A nanobody against an XRE family transcriptional regulator from Bacilli

The surface this nanobody covered on its target, an XRE family transcriptional regulator from Bacilli, consisted of a helix bearing glutamates and small hydrophobic residues, the loop leading into it, and the ends of neighboring helices. All structures and binding changes described here were computed from modelled interfaces, and none was measured.

Target sequence, possibly a single domain: MLRITLAAARVNVGMKQEEAAEALSAILGEKVTRQKVAYYEQHPDDTPIKFANAFSKIYNISRDNIFFNCESTLSYTIKNRREVS

Starting nanobody: QVQLVESGGGLVRTGGSLRLSCAASGSGLSNLWMKWYRQAPGLQREWIATIFSSGRTRYASSVEGRFTGSRENEETVYLYLNNLEPEDTAVYYCEVLDLSEAEYYWGQGTQVTVSS

A model of the two together, with the target as the first chain:
Amino acid sequence: MLRITLAAARVNVGMKQEEAAEALSAILGEKVTRQKVAYYEQHPDDTPIKFANAFSKIYNISRDNIFFNCESTLSYTIKNRREVS
Amino acid sequence: QVQLVESGGGLVRTGGSLRLSCAASGSGLSNLWMKWYRQAPGLQREWIATIFSSGRTRYASSVEGRFTGSRENEETVYLYLNNLEPEDTAVYYCEVLDLSEAEYYWGQGTQVTVSS
Repeated sequence: MLRITLAAARVNVGMKQEEAAEALSAILGEKVTRQKVAYYEQHPDDTPIKFANAFSKIYNISRDNIFFNCESTLSYTIKNRREVS
Repeated sequence: QVQLVESGGGLVRTGGSLRLSCAASGSGLSNLWMKWYRQAPGLQREWIATIFSSGRTRYASSVEGRFTGSRENEETVYLYLNNLEPEDTAVYYCEVLDLSEAEYYWGQGTQVTVSS
């Protein structure tokens, strides 16, 4: 099953991060900032189920086709994870 | 459920203009992002424009300056295609993201053919 990154999924539907945040805010009924979208794009393994489902809806793609899992990210998590706090 | 009706496609000569329309119908809808895509034979579907629920617009670089989107009301948008070139020949699709229902809806598409 082919998987793509969150950023690729967003670009495929023609959204900027600000627009994704706006759509997520509407879907979830809570404020979502562009920074939060950027954070999950950089740290997909930190994405809560609620957000994973919302991303799937606004990007019109199955959650199973978006890379959220750390199967190949043990190296990614150790070497490439960006500090956010 | 939302139903979409696209219209305005046709055959035009190079340099010509068309106006496409997309009308959504169904239950009362107030938070629709209406998007235009096109697909030429043998190519991938290409996003070309978004008309946000506010009426704000954004365009792909391939069409910016030639295509103009506008929102007539909450359910109807237009796409004005100006200075058409043979490369603009495609089926043009209206897609609606209904943010109130978290649903996508698609039209059947309208053919635009630009002859030299």

Residues are numbered sequentially along each chain, without an antibody numbering scheme. Every edit was made in the binder and judged against the parent sequence, meaning the best design up to that point.

The first design was R58Y in CDR2. The arginine formed a salt bridge with target E19, hydrogen-bonded to the G14 backbone and lay against K16 and E19. The edit was computed to be strongly unfavorable, and the complex could not be modelled with confidence. Tyrosine lacks the charge to pair with E19, which probably mattered.

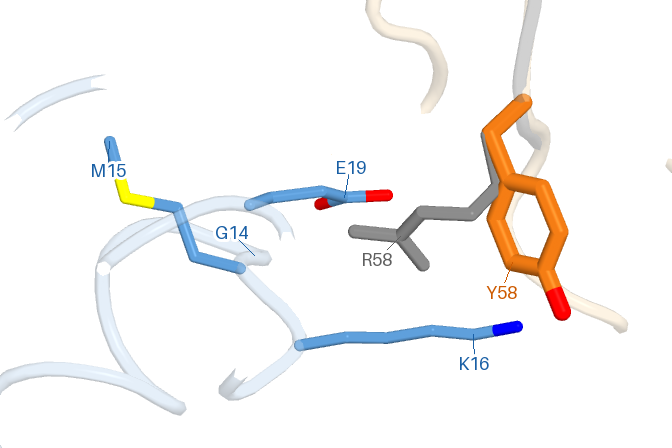
R58Y laid onto the parent pose near target G14, M15, K16 and E19, with the old side chain gray, the new one orange and target residues blue. Each close-up shows one of several predicted models, with close polar atoms joined by dashes; the text counts only contacts that most of the models share.

In CDR1, K35R replaced a lysine that hydrogen-bonded to the backbone of target V13. This design ranked higher and became the parent sequence. The arginine rested against V13 and bonded to the target's I58 backbone, perhaps thanks to its longer reach. Binder W47 gained contact with V13, E95 bonded to target N60, and E103 paired with target K57. Meanwhile binder R56 lost its salt bridge to target E22 and Y104 let go of I58, so the gain may have reflected a broader rearrangement.

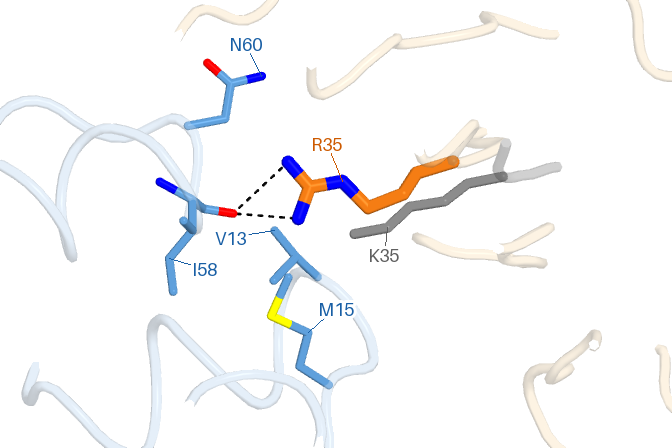
K35R with target V13, M15, I58 and N60.

L97M changed a CDR3 leucine that sat against target I58. It ranked far lower, with no reliable binding mode. Methionine is also hydrophobic, so the branched shape of leucine may have been what suited this spot.

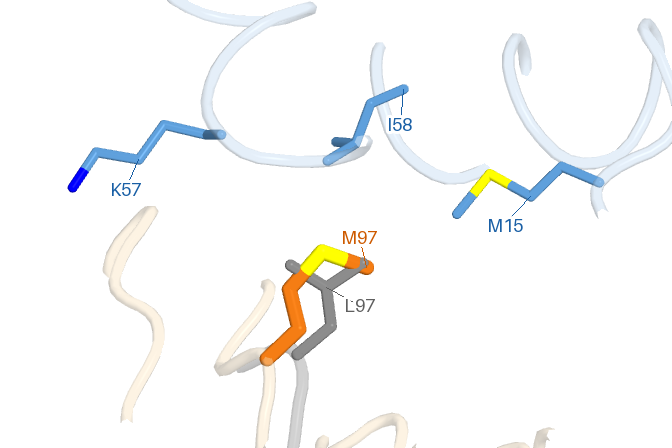
L97M with target M15, K57 and I58.

L97E put an acid in place of that same leucine beside I58. This was computed to be highly unfavorable, and the binder's placement was uncertain. A carboxylate would likely pay heavily for shedding water against a nonpolar side chain.

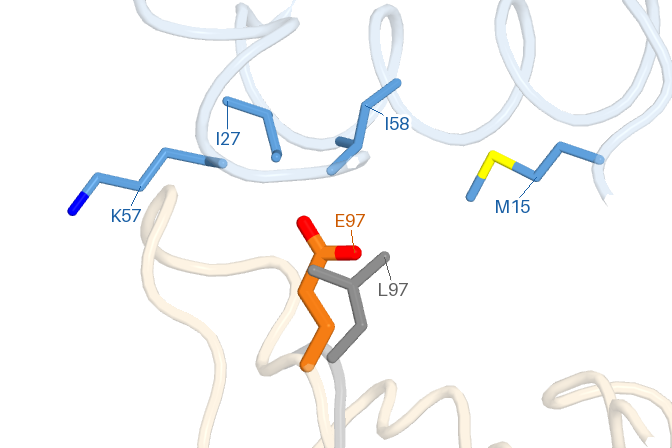
L97E laid onto the parent pose near target M15, I27, K57 and I58.

R58W exchanged the arginine that engaged target G14 and E19, and that also lay close to the like charge of K16. The design ranked much lower and gave no dependable complex. Any relief from repulsion apparently failed to make up for losing the salt bridge.

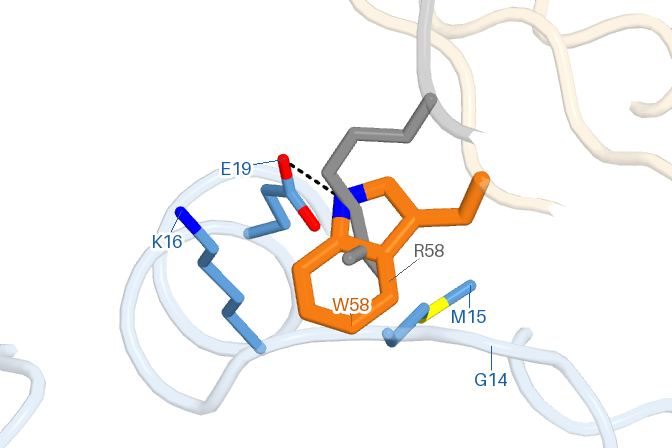
R58W with target G14, M15, K16 and E19.

N31Y enlarged a CDR1 asparagine that only grazed target A26. The change was computed to be very unfavorable, leaving the docking unresolved. So faint an original contact does not explain the result.

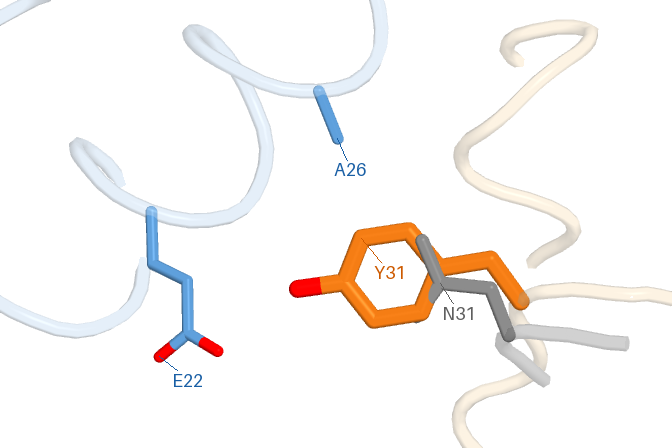
N31Y laid onto the parent pose near target E22 and A26.

The next design combined R35L and L99M. Binder R35 touched target V13 and bonded to the I58 backbone, while L99 in CDR3 covered A23, A26 and I27. The pair ranked far lower, without a trustworthy model. Either the missing hydrogen-bond donor or the altered hydrophobic fit could have been responsible.

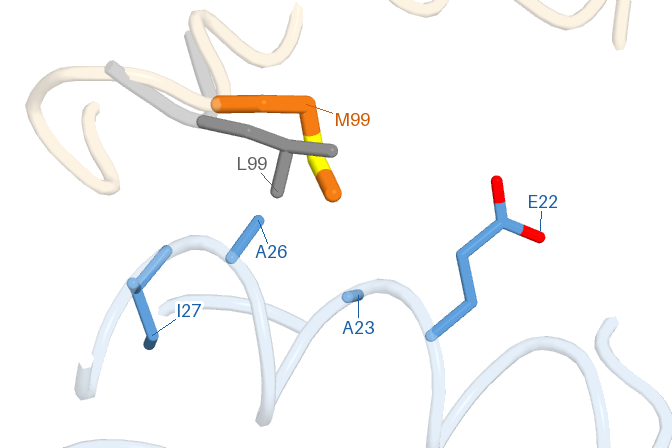
L99M, from the paired design, with target E22, A23, A26 and I27.

R58Q offered a neutral amide where arginine had bonded to target G14 and paired with E19. It was computed to be strongly unfavorable, and no convincing pose emerged. Since glutamine can still donate hydrogen bonds and is not bulky, this result and the aromatic ones together suggested a need for arginine's charge and reach.

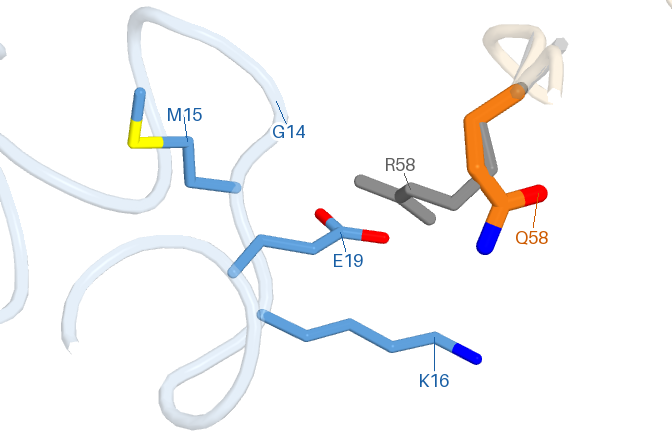
R58Q laid onto the parent pose near target G14, M15, K16 and E19.

A102Q lengthened a CDR3 alanine that touched target I27. Its ranking was much lower, and its interface could not be assigned reliably. A larger, polar group may have fitted poorly at this close hydrophobic contact.

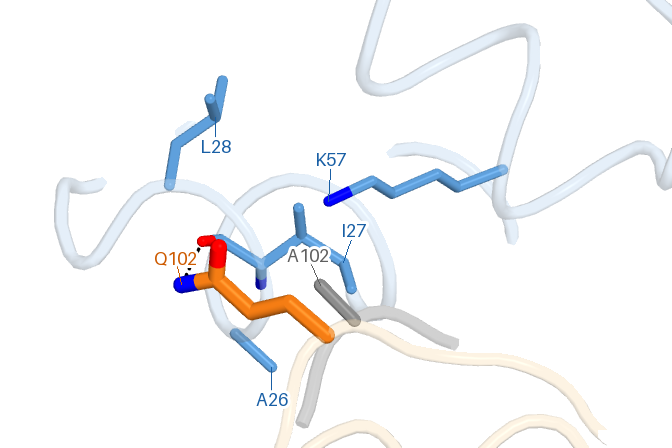
A102Q with target A26, I27, L28 and K57.

F52L removed the CDR2 aromatic ring that lay against target E19. This was computed to be heavily unfavorable, with the binding geometry left in doubt. The flat ring may have covered the glutamate's side chain in a way that leucine could not.

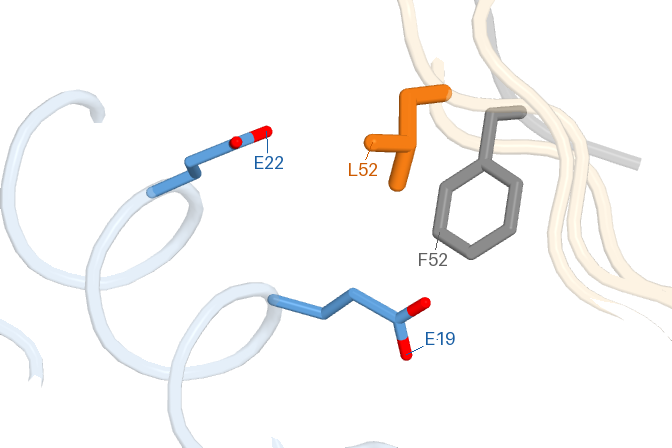
F52L with target E19 and E22.

W33Y and Y104M were made together. The CDR1 tryptophan spanned target M15, E19, E22 and A23, and the CDR3 tyrosine contacted K57 and N60, hydrogen-bonding to the latter. The design ranked far below the parent sequence and had no credible pose. A smaller ring at 33 or the loss of a polar group at 104 could account for that, but their effects could not be separated.

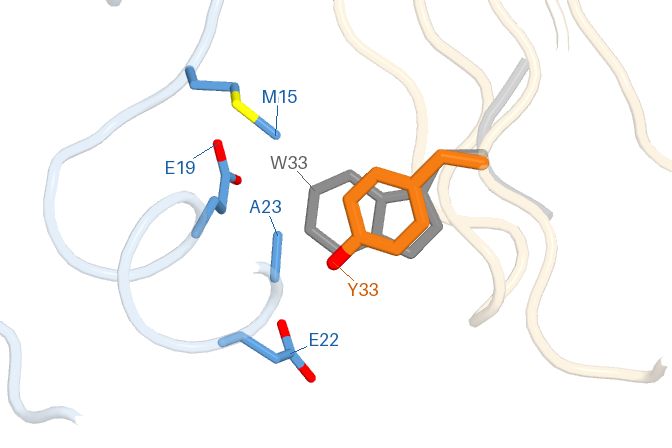
W33Y, from the paired design, with target M15, E19, E22 and A23.

M34F altered a CDR1 methionine with no persistent target contact. The edit was computed to be favorable and was carried forward. The phenylalanine also stayed clear of the target, but binder Y37 now touched target V13. This position usually faces the nanobody core, so the ring may have acted indirectly by adjusting the support for its neighbors.

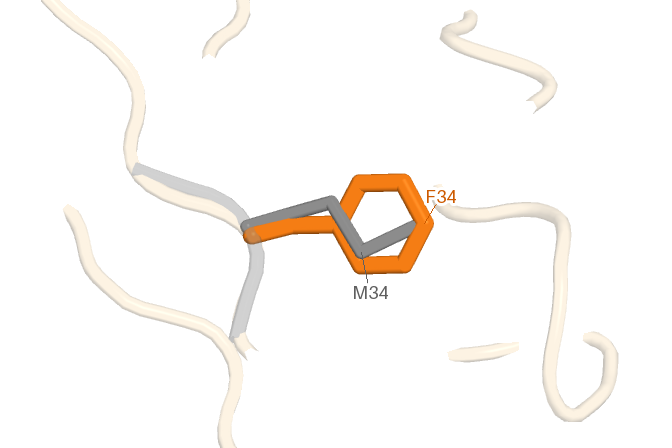
M34F, with no target residue close enough to be drawn.

R35E with Y104K replaced the arginine at target V13 and I58 and the tyrosine at K57 and N60. The combination ranked much lower, and the model could not place it confidently. Glutamate cannot donate a hydrogen bond to a backbone carbonyl, and the new lysine might have repelled K57, though neither edit was tested alone.

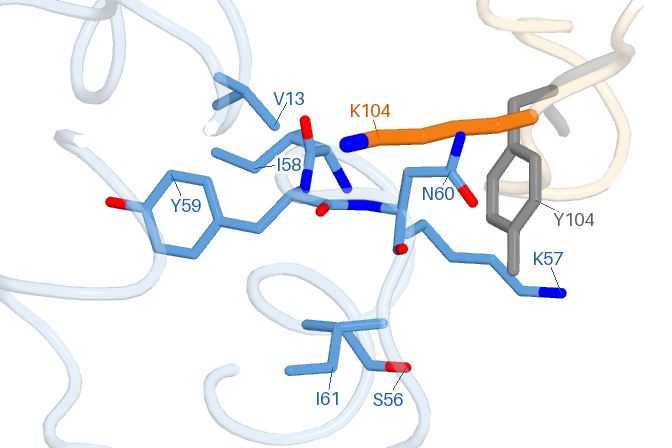
Y104K, from the paired design, laid onto the parent pose near target V13, S56, K57, I58, Y59, N60 and I61.

E95H and Y104N both fell in CDR3. Each original residue touched and hydrogen-bonded to target N60, and the tyrosine also lay against K57. Together they ranked higher, and both entered the parent sequence. H95 only brushed N60, while N104 bonded to the K57 backbone and stayed against N60. Binder R56 gained packing on target E19 as R58 lost it, and binder Y37 and W106 lost their contacts with V13 and N60, respectively. The short amide may have suited the exposed backbone, but the credit belonged to the pair.

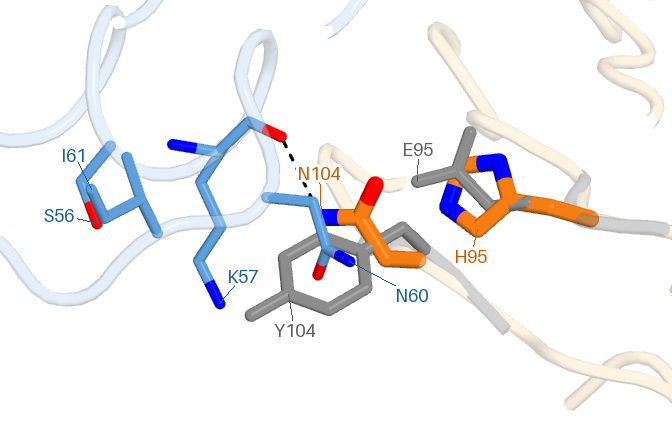
Y104N and E95H with target S56, K57, N60 and I61.

R35K restored lysine in place of the arginine that touched target V13 and bonded to the I58 backbone. The reversal was computed to be favorable and was kept. Lysine again bonded to the V13 backbone, and packing on E19 passed from binder R56 back to R58. Each basic residue had now outranked the other, so the preference probably depended on the intervening edits at 34, 95 and 104.

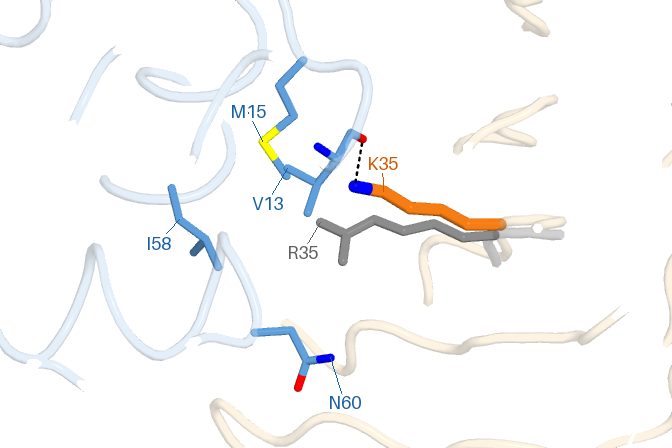
R35K with target V13, M15, I58 and N60.

H95A trimmed the histidine that made only glancing contact with target N60. It ranked far lower and was not retained. Alanine made no lasting target contact, and binder K35 lost its bond to V13. The histidine may therefore have helped position the lysine.

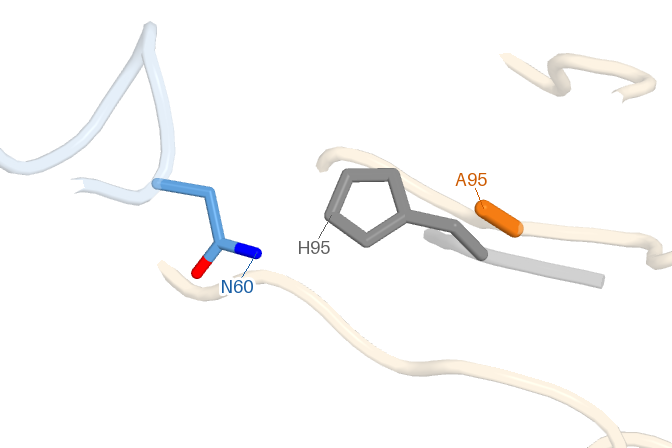
H95A with target N60.

The best design overall was the one obtained with R35K, which differed from the start by M34F, E95H and Y104N. It ranked far higher than the starting nanobody, and its predicted interface was confident.

Final nanobody: QVQLVESGGGLVRTGGSLRLSCAASGSGLSNLWFKWYRQAPGLQREWIATIFSSGRTRYASSVEGRFTGSRENEETVYLYLNNLEPEDTAVYYCHVLDLSEAENYWGQGTQVTVSS

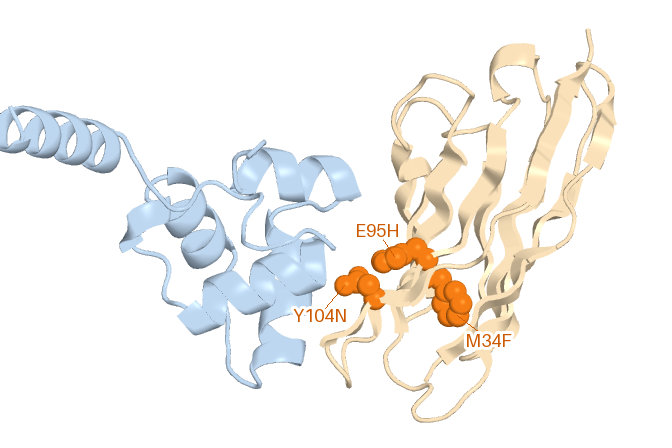
The final complex, with the target pale blue, the binder pale orange and the side chains that differ from the start as orange spheres.

The predictions favored a binder that surrounded target E19 with arginines at 56 and 58 and aromatic rings at 33 and 52. The hydrophobic patch took binder L97 against I58, L99 across A23, A26 and I27, and a small alanine at 102, while W47 covered V13 and G14. Position 35 suited a basic hydrogen-bond donor to the target backbone, with lysine preferred in the final setting. Around target K57 and N60, the favored arrangement was an acid at 103, asparagine at 104 and tryptophan at 106, with H95 and F34 apparently giving indirect support. The predictions argued against neutral replacements for binder R58, methionine or glutamate at 97, larger residues such as tyrosine at 31 and glutamine at 102, and smaller ones such as leucine at 52 and alanine at 95.